Engineer: The target is a bacterial cupin, possibly one domain of a larger protein: MLQQYAAAKKTTNAVNTLHVTHEAKRPSFQGGSKTFTGKAKIDMLFLPNAHRHASAANVTFQPGARTAWHSHPAGQTLVVTSGTGWVQRWGKAKKVIKVGDVVWIPPNTKHWHGATQKTSMTHTAIQEQRKGKVVTWMELVSDLQYTGVKKKK

The starting minibinder is: FDDNLPLIIDLPAVAGFKAKVEIRGEDAIVYYSPMFKGPIDQKDLRSFKKVIRAYLKEQGVKRYRFILLPQ

The predicted pose of the binder on its target:
Amino acid sequence: MLQQYAAAKKTTNAVNTLHVTHEAKRPSFQGGSKTFTGKAKIDMLFLPNAHRHASAANVTFQPGARTAWHSHPAGQTLVVTSGTGWVQRWGKAKKVIKVGDVVWIPPNTKHWHGATQKTSMTHTAIQEQRKGKVVTWMELVSDLQYTGVKKKK
Amino acid sequence: FDDNLPLIIDLPAVAGFKAKVEIRGEDAIVYYSPMFKGPIDQKDLRSFKKVIRAYLKEQGVKRYRFILLPQ
């Protein structure tokens, strides 16, 4: 069943030819409040097609902005291209990520990512479909969770 | 070449909507549904349709329609 969704027609459209999609032709939108806290701009890179199971976007977080908790059935790769941000796996310490860093989040791992309180951050996010699913969105990351909630030493 | 066989593509969630795209030649039907309960946010719906229209153009589609699935 899944194989028929990926099959490409021999004579179809641009998916069977080398093509370039220029930046001005790619859509962007603001992340919705059910899956982001604060301002996040999503610049689409690509969606799955008959051959490709991956999707990708560039996401720019303003200071304080972050995703909700979520997981990906096939994992997720982030490539930080600007600024400084945070990523955190549920139950583990928050990690700093900066320009040039590559982040691997394993399959079915509850996590979040976003900017720091003081800096914006941009990363490319790349994930793959598995059995028609790409992401499971969970609860928003509270301000307490985001700041680390840790008491003073 | 078989233009009668549809190309069916499940798309990941975009702007809070899931979609299945059925393409037959230059024609497509986009079946979609919200990921979250409650009223549909019209800004999110506009964002979703903008992304899907760009995607359909990339696939060579010229004529399409959107069908909201029951929920």
């Amino acid at each position: 069943m899944l194989q028929q969704y990926a099959a490409a027609k021999k004579t179809t459209n641009a998916v069977n030819t080398l093509h370039v999609t220029h930046e001005a032709k790619r859509p962007s939108f603001q992340g919705g409040s059910k899956t982001f806290t604060g301002k996040a701009k999503i610049d689409m890179l690509f969606l799955p097609n008959a051959h490709r199971h991956a999707s990708a976007a560039n996401v720019t977080f303003q200071p304080g902005a972050r995703t909700a908790w979520h997981s990906h059935p096939a994992g997720q790769t982030l490539v930080v291209t600007s600024g400084t941000g945070w990523v955190q796996r549920w139950g583990k310490a928050k990690k700093v990520i900066k320009v040039g860093d590559v982040v691997w989040i394993p399959p079915n791992t509850k996590h979040w990512h976003g900017a720091t309180q003081k800096t914006s951050m941009t990363h490319t996010a790349i994930q793959e479909q598995r059995k028609g699913k790409v992401v499971t969105w969970m609860e928003l990351v509270s301000d307490l969770q985001y700041t680390g909630v840790k008491k003073k030493k | 070449f078989d233009d009668n066989l549809p190309l069916i593509i499940d798309l990941p969630a975009v702007a809070g909507f899931k979609a299945k795209v059925e393409i037959r030649g230059e024609d497509a039907i986009v079946y979609y549904s919200p990921m979250f309960k409650g009223p549909i946010d019209q800004k999110d719906l506009r964002s979703f349709k903008k992304v899907i229209r760009a995607y359909l153009k990339e696939q060579g589609v010229k004529r399409y329609r959107f069908i909201l699935l029951p929920q």

Where do they meet?

Analyst: The binder's first strand runs along target L47, P48, N49, Q129 and V134. Its first helix lies against target P27, F29 and M44 and reaches H19, while a binder loop meets target K34, T35 and W137. All the structures and binding effects here are predictions from computation, and none is a measurement.

Engineer: What does S47E do to the starting binder?

Analyst: Computed binding goes down. Binder S47, in the helix, rests against target F29, and glutamate keeps that contact. Binder E58 gains a hydrogen bond to target T21, but a charged group beside an aromatic face may cost more than that repays. The starting design remains the current lead.

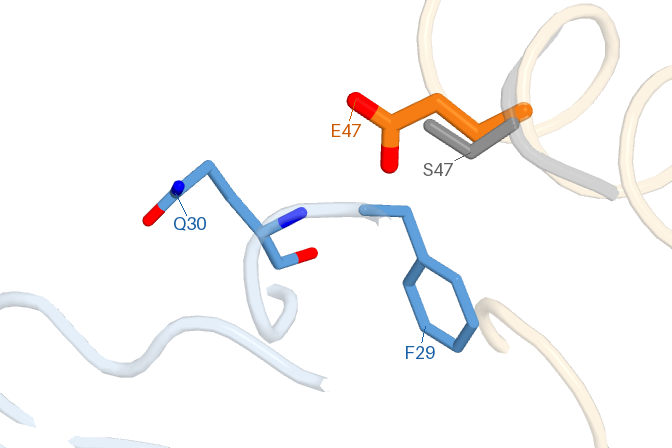
S47E beside target F29 and Q30, with the old side chain gray, the new one orange and target residues blue. In every panel, a dashed line is a polar contact in that particular model; only those that persist from model to model count as bonds in the text.

Engineer: And E26D?

Analyst: Predicted binding is essentially unchanged. This binder loop position has no steady contact with the target as either acid, so shortening it has little to affect. The swap is left out.

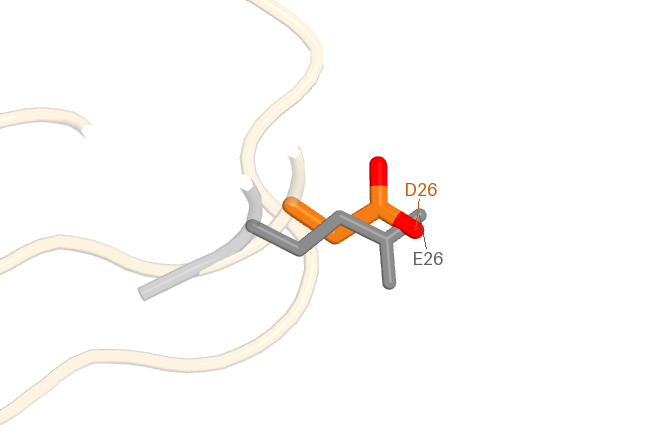
E26D, with no target residue close enough to draw.

Engineer: What about D2M, near the N-terminus?

Analyst: Computed binding holds about level, and the binder keeps D2. Methionine trades charge for a hydrophobic chain, but neither residue settles against the target from this loop.

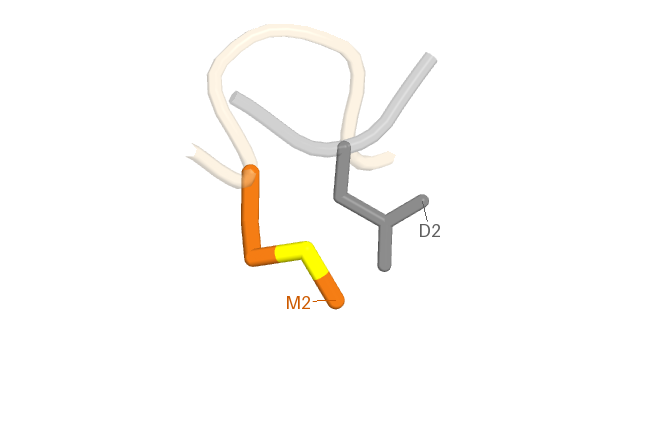
D2M, with no target residue near enough to appear.

Engineer: How does P12V fare?

Analyst: It outperforms the starting design in silico and becomes the current lead. Binder P12, in the first strand, touches target L47, P48 and V134; valine keeps only L47, and the pose shifts. The backbone hydrogen bond to target Q129 passes from binder D10 to L11. Target N49 now meets binder D10 instead of I9, binder L7 leaves target A50, and binder E58 bonds to target T21. Valine suits a strand and restores the backbone NH that proline lacks, so the gain plausibly comes from a better-seated strand.

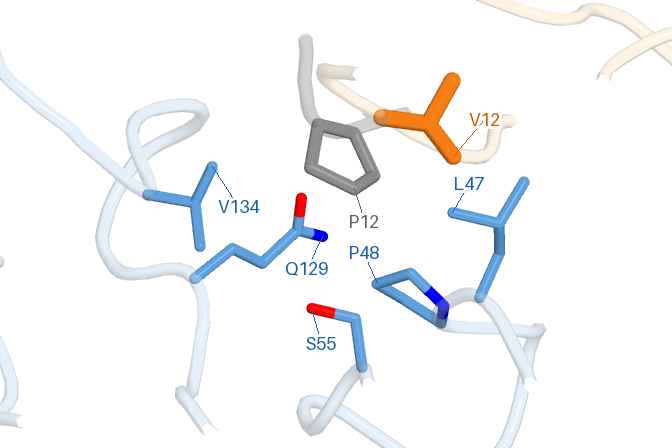
P12V with target L47, P48, Q129 and V134.

Engineer: With V12 in place, what happens with A15L?

Analyst: The modelled interface deteriorates sharply. Binder A15 sits in the loop just past the strand, against target F29. Leucine still touches that ring, but the pose moves. Binder A13 and V14 form new backbone hydrogen bonds, to target W137 and to target G32 and T35 respectively. Meanwhile binder D10 loses target N49, L11 loses its bond to target Q129, and V51 loses target M44. Leucine seems too bulky to fit without displacing the binder, so alanine stays.

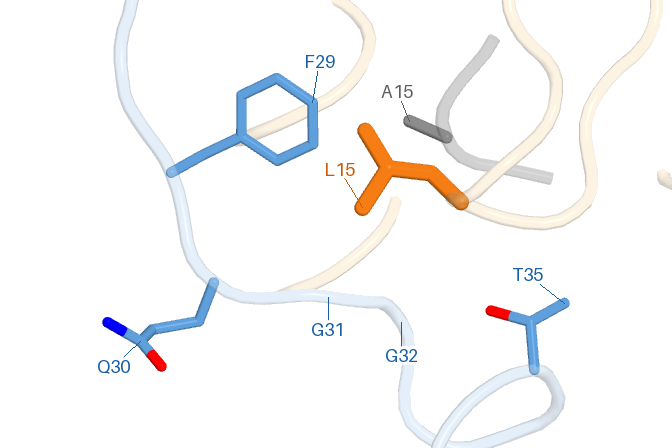
A15L near target F29, G32 and T35.

Engineer: What comes of L11Y+M35E?

Analyst: Predicted binding is improved, and this variant takes over as the current lead. In the strand, binder L11 touches target G132 and makes a backbone bond to Q129. Tyrosine lies against both, though that bond drops out. In the loop, E35 meets target W137 as methionine does. Binder I8, V12 and A13 also gain contact with target A50, P48 and V134, respectively. A flat ring may suit the exposed backbone at a glycine, but the swaps arrive together and neither can take the credit alone.

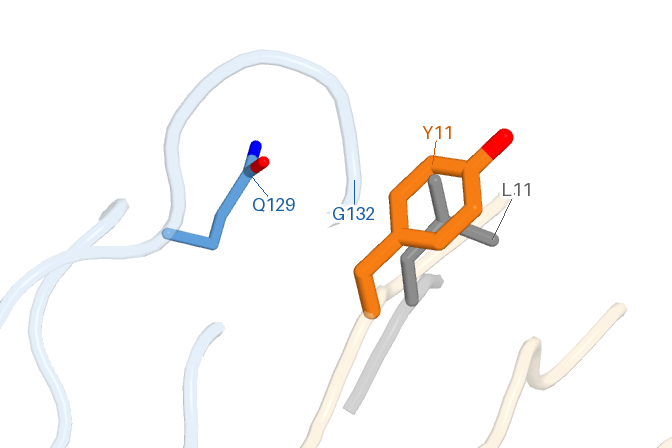
L11Y against target Q129 and G132.

Engineer: Does E26D behave differently on this background?

Analyst: No, predicted binding is again about the same. Neither acid holds a steady contact from this loop, and the current lead keeps E26.

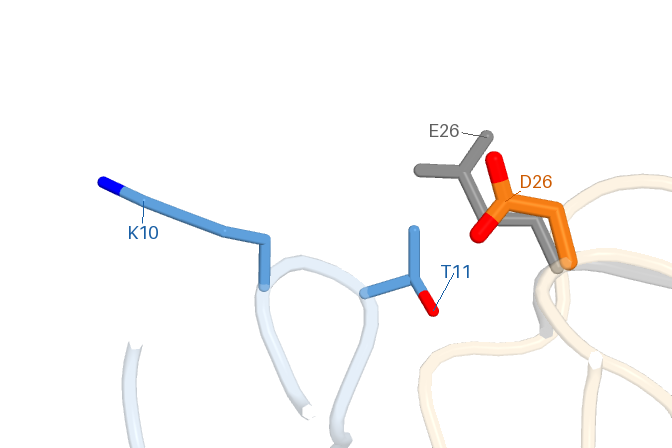
E26D with target K10 and T11 nearby.

Engineer: What is the effect of D10V?

Analyst: Computed binding goes up, making this the current lead. Binder D10 touches target N49, while valine reaches both N49 and P48. Binder Y11 recovers the backbone hydrogen bond to target Q129, although V12 gives up target P48. Valine favors a strand more than aspartate does and offers a nonpolar surface to the proline ring; both properties probably help.

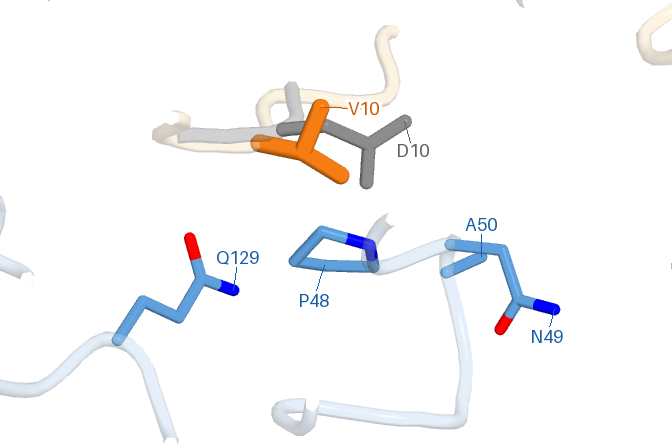
D10V beside target P48, N49, A50 and Q129.

Engineer: How about Y11R+A54G?

Analyst: That pair underperforms the current lead in silico and is dropped. Arginine at binder position 11 keeps target G132 but loses both the side-chain contact and the backbone bond with Q129. In the helix, A54 touches target P27, whereas glycine has no steady contact and also tends to destabilize helices. Either change could explain the decline.

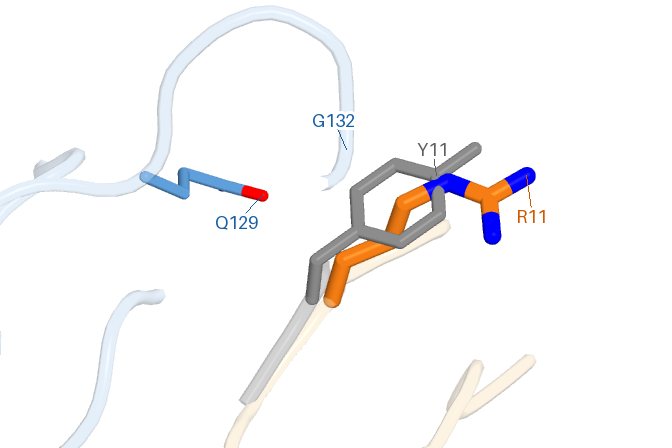
Y11R with target Q129 and G132.

Engineer: What does E35F give?

Analyst: Predicted binding is effectively unchanged, so E35 stays. Phenylalanine keeps the binder loop's contact with target W137 and adds V135. An aromatic pairing sounds attractive, but the extra contact brings no evident benefit, which suggests a tolerant position.

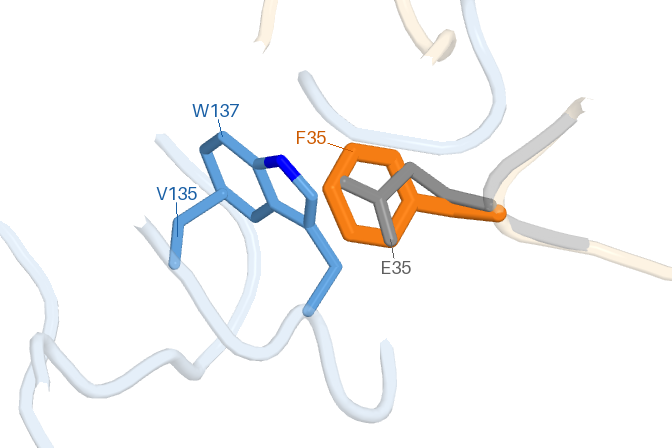
E35F next to target V135 and W137.

Engineer: And I8E?

Analyst: The modelled interface is about as good as before. Binder I8, early in the strand, touches target A50. Glutamate preserves that and adds a hydrogen bond to target N13, perhaps only repaying the cost of taking a charged group partly out of water. The current lead retains isoleucine.

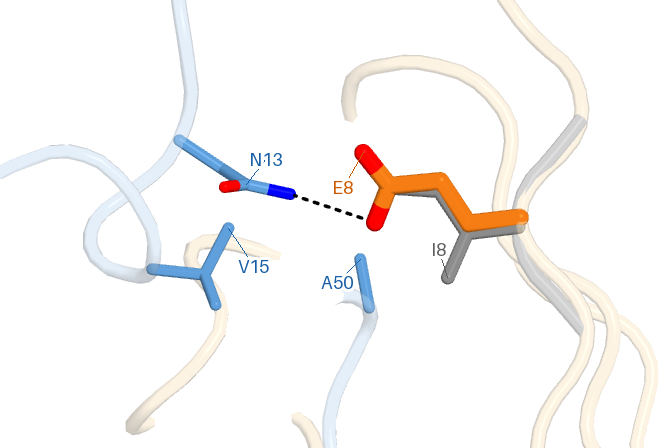
I8E with target N13, V15 and A50.

Engineer: K37D reverses a charge. Does that matter?

Analyst: Computed binding hardly moves, and the swap is not kept. This binder loop residue only grazes target K34, whether it is lysine or aspartate. Opposite charges might attract, but no salt bridge appears.

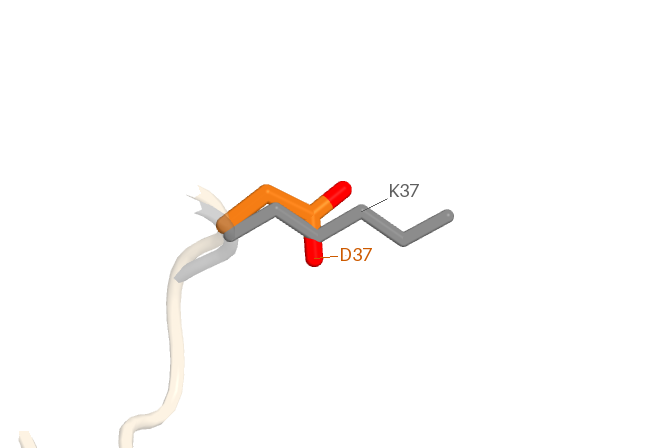
K37D, with no target residue within drawing range.

Engineer: What about P39E?

Analyst: It performs on a par with the current lead in silico, so P39 stays. This binder loop position hydrogen bonds to target K34 through its backbone. Glutamate makes the same bond, which suggests the side chain matters little.

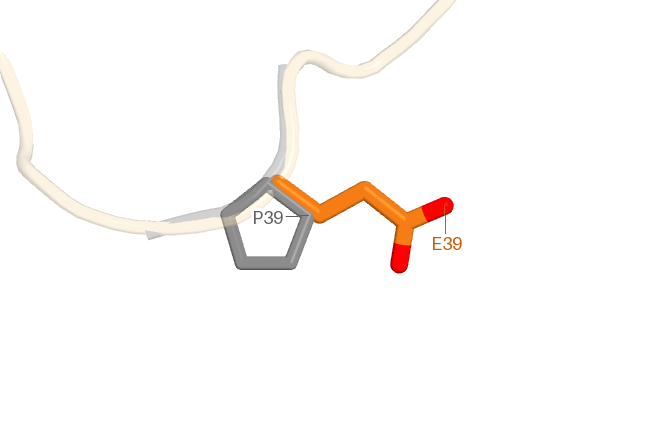
P39E, shown without target residues because none is close enough.

Engineer: How does V51R turn out?

Analyst: Predicted binding is reduced. Binder V51 projects from the helix into a hydrophobic patch of target P27, F29 and M44. Arginine keeps those contacts and bonds to the M44 backbone, while binder V14 gains target M44 and L47. However, binder K50 loses its hydrogen bond to the backbone of target S28. A long, charged side chain is probably costly to bury where compact valine fits, and valine is retained.

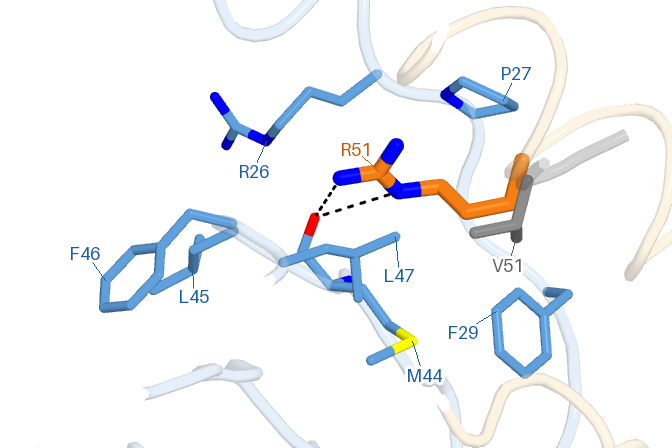
V51R among target P27, F29, M44 and L47.

Engineer: What happens with E35D+F36L?

Analyst: Predicted binding stays roughly where it is. In the binder loop, D35 still meets target W137. Binder F36 touches target K34, T35 and W137, and the smaller leucine lets go of T35. Elsewhere, binder E26 forms a salt bridge with target K10. The loop seems to tolerate trimming, though losses and gains could be cancelling. Neither swap carries forward.

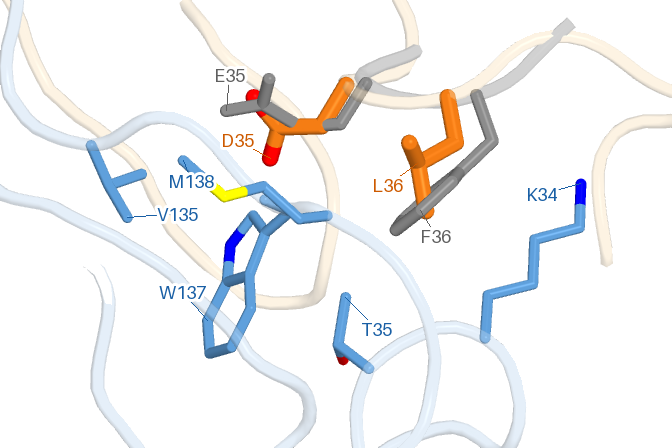
F36L+E35D with target K34, T35 and W137.

Engineer: And P6E+F36L?

Analyst: Again, computed binding is little changed, and the current lead stands. Binder position 6, in a loop, has no steady target contact before or after. L36 once more keeps target K34 and W137 without T35, and binder V14 picks up target L47. Taken together, the F36L variants suggest that an aromatic ring is not essential here.

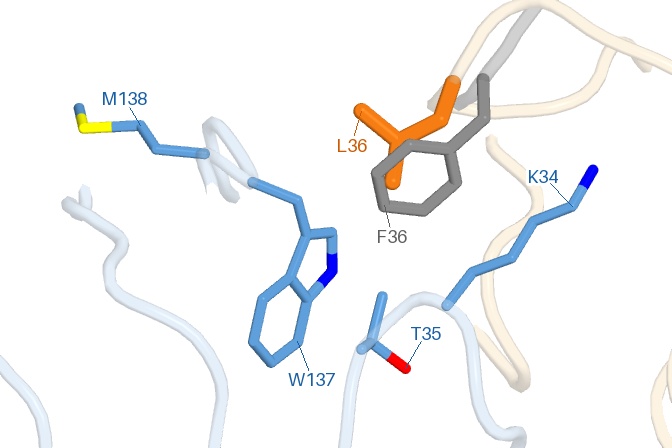
F36L beside target K34, T35 and W137.

Engineer: What does A13R do?

Analyst: Computed binding goes down, so alanine stays. Binder A13, in the strand, touches target V134. Arginine keeps that and adds a hydrogen bond to the backbone of target V135. But binder Y11 no longer rests against target Q129, E35 leaves target W137, and P39 loses its bond to target K34. The larger side chain appears to disturb both strand and loop.

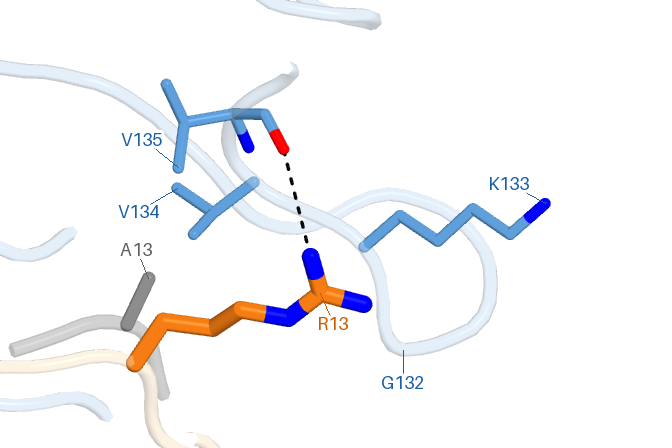
A13R near target G132, V134 and V135.

Engineer: What is the result of K43G+Y55F?

Analyst: Predicted binding is largely unchanged, and the pair is not adopted. Both are in the binder helix, where position 43 has no steady target contact either way. Y55 lies against target L47 and hydrogen bonds to the P48 backbone; phenylalanine keeps L47 but lacks the hydroxyl for that bond. The bond looks dispensable, at least in this pairing.

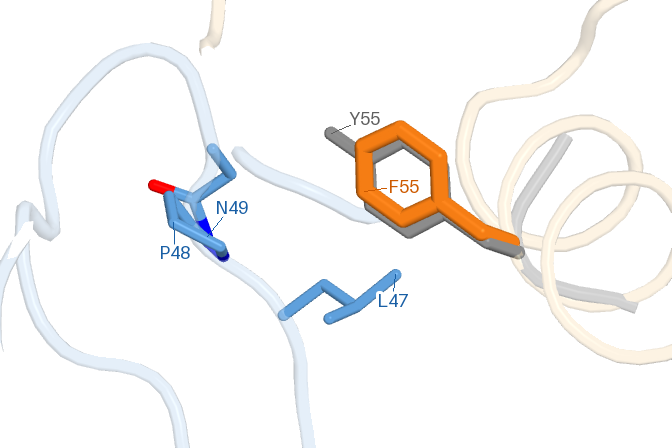
Y55F with target L47, P48 and N49.

Engineer: How does A13L compare?

Analyst: The modelled interface deteriorates, and the swap is set aside. Leucine touches target V134 just as alanine does. Yet binder Y11 stops resting against target Q129, P39 loses its bond to target K34, and E58 loses its bond to target H19. Since charged arginine and nonpolar leucine both do worse here, with overlapping losses, size is the likely problem.

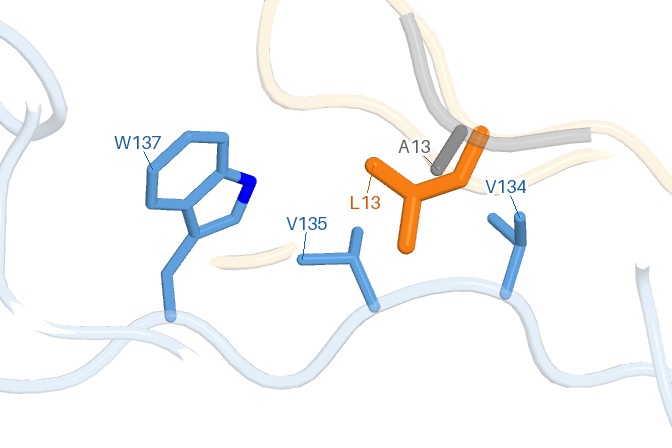
A13L beside target V134, V135 and W137.

Engineer: Which design comes out best overall?

Analyst: The one carrying D10V+L11Y+P12V+M35E. Its predicted binding is greatly improved over the start, and its interface is modelled with confidence: FDDNLPLIIVYVAVAGFKAKVEIRGEDAIVYYSPEFKGPIDQKDLRSFKKVIRAYLKEQGVKRYRFILLPQ

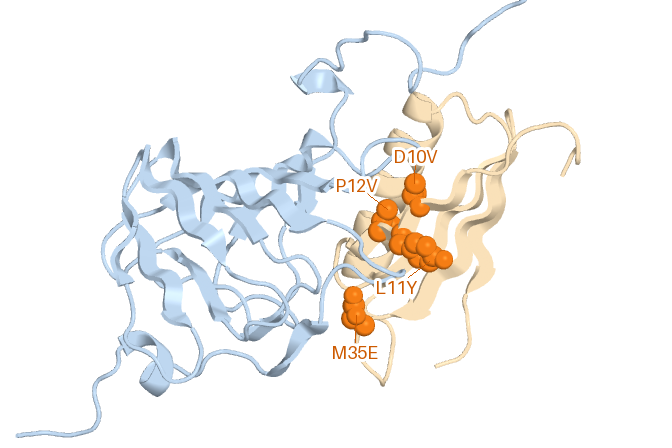
The final complex, with the target pale blue, the binder pale orange and side chains that differ from the start as orange spheres.

Engineer: So what does this target want from a binder?

Analyst: The predictions favor a well-seated strand, with valine at binder positions 10 and 12 against target P48, N49 and L47, rather than aspartate and proline. Between them, binder Y11 covers target Q129 and G132 and makes a backbone bond to Q129, though its individual benefit is not isolated. Binder positions 13 and 15 do best as small alanines, facing target V134 and F29.

On the helix, they favor compact, nonpolar V51 in the target's P27, F29 and M44 patch, and small, neutral S47 beside target F29. Binder A54 against target P27 and a ring at 55 against target L47 accompany these, along with hydrogen bonds from binder K50 to target S28 and from E58 to target H19 and T21. The binder loop facing target K34 and W137 is more forgiving, accepting acidic or aromatic residues at 35 and, apparently, leucine at 36.

The things to avoid are bulk at binder positions 13 and 15, and long, charged side chains at 47 and 51. An added hydrogen bond or contact does not by itself raise predicted binding, especially when making it unseats others.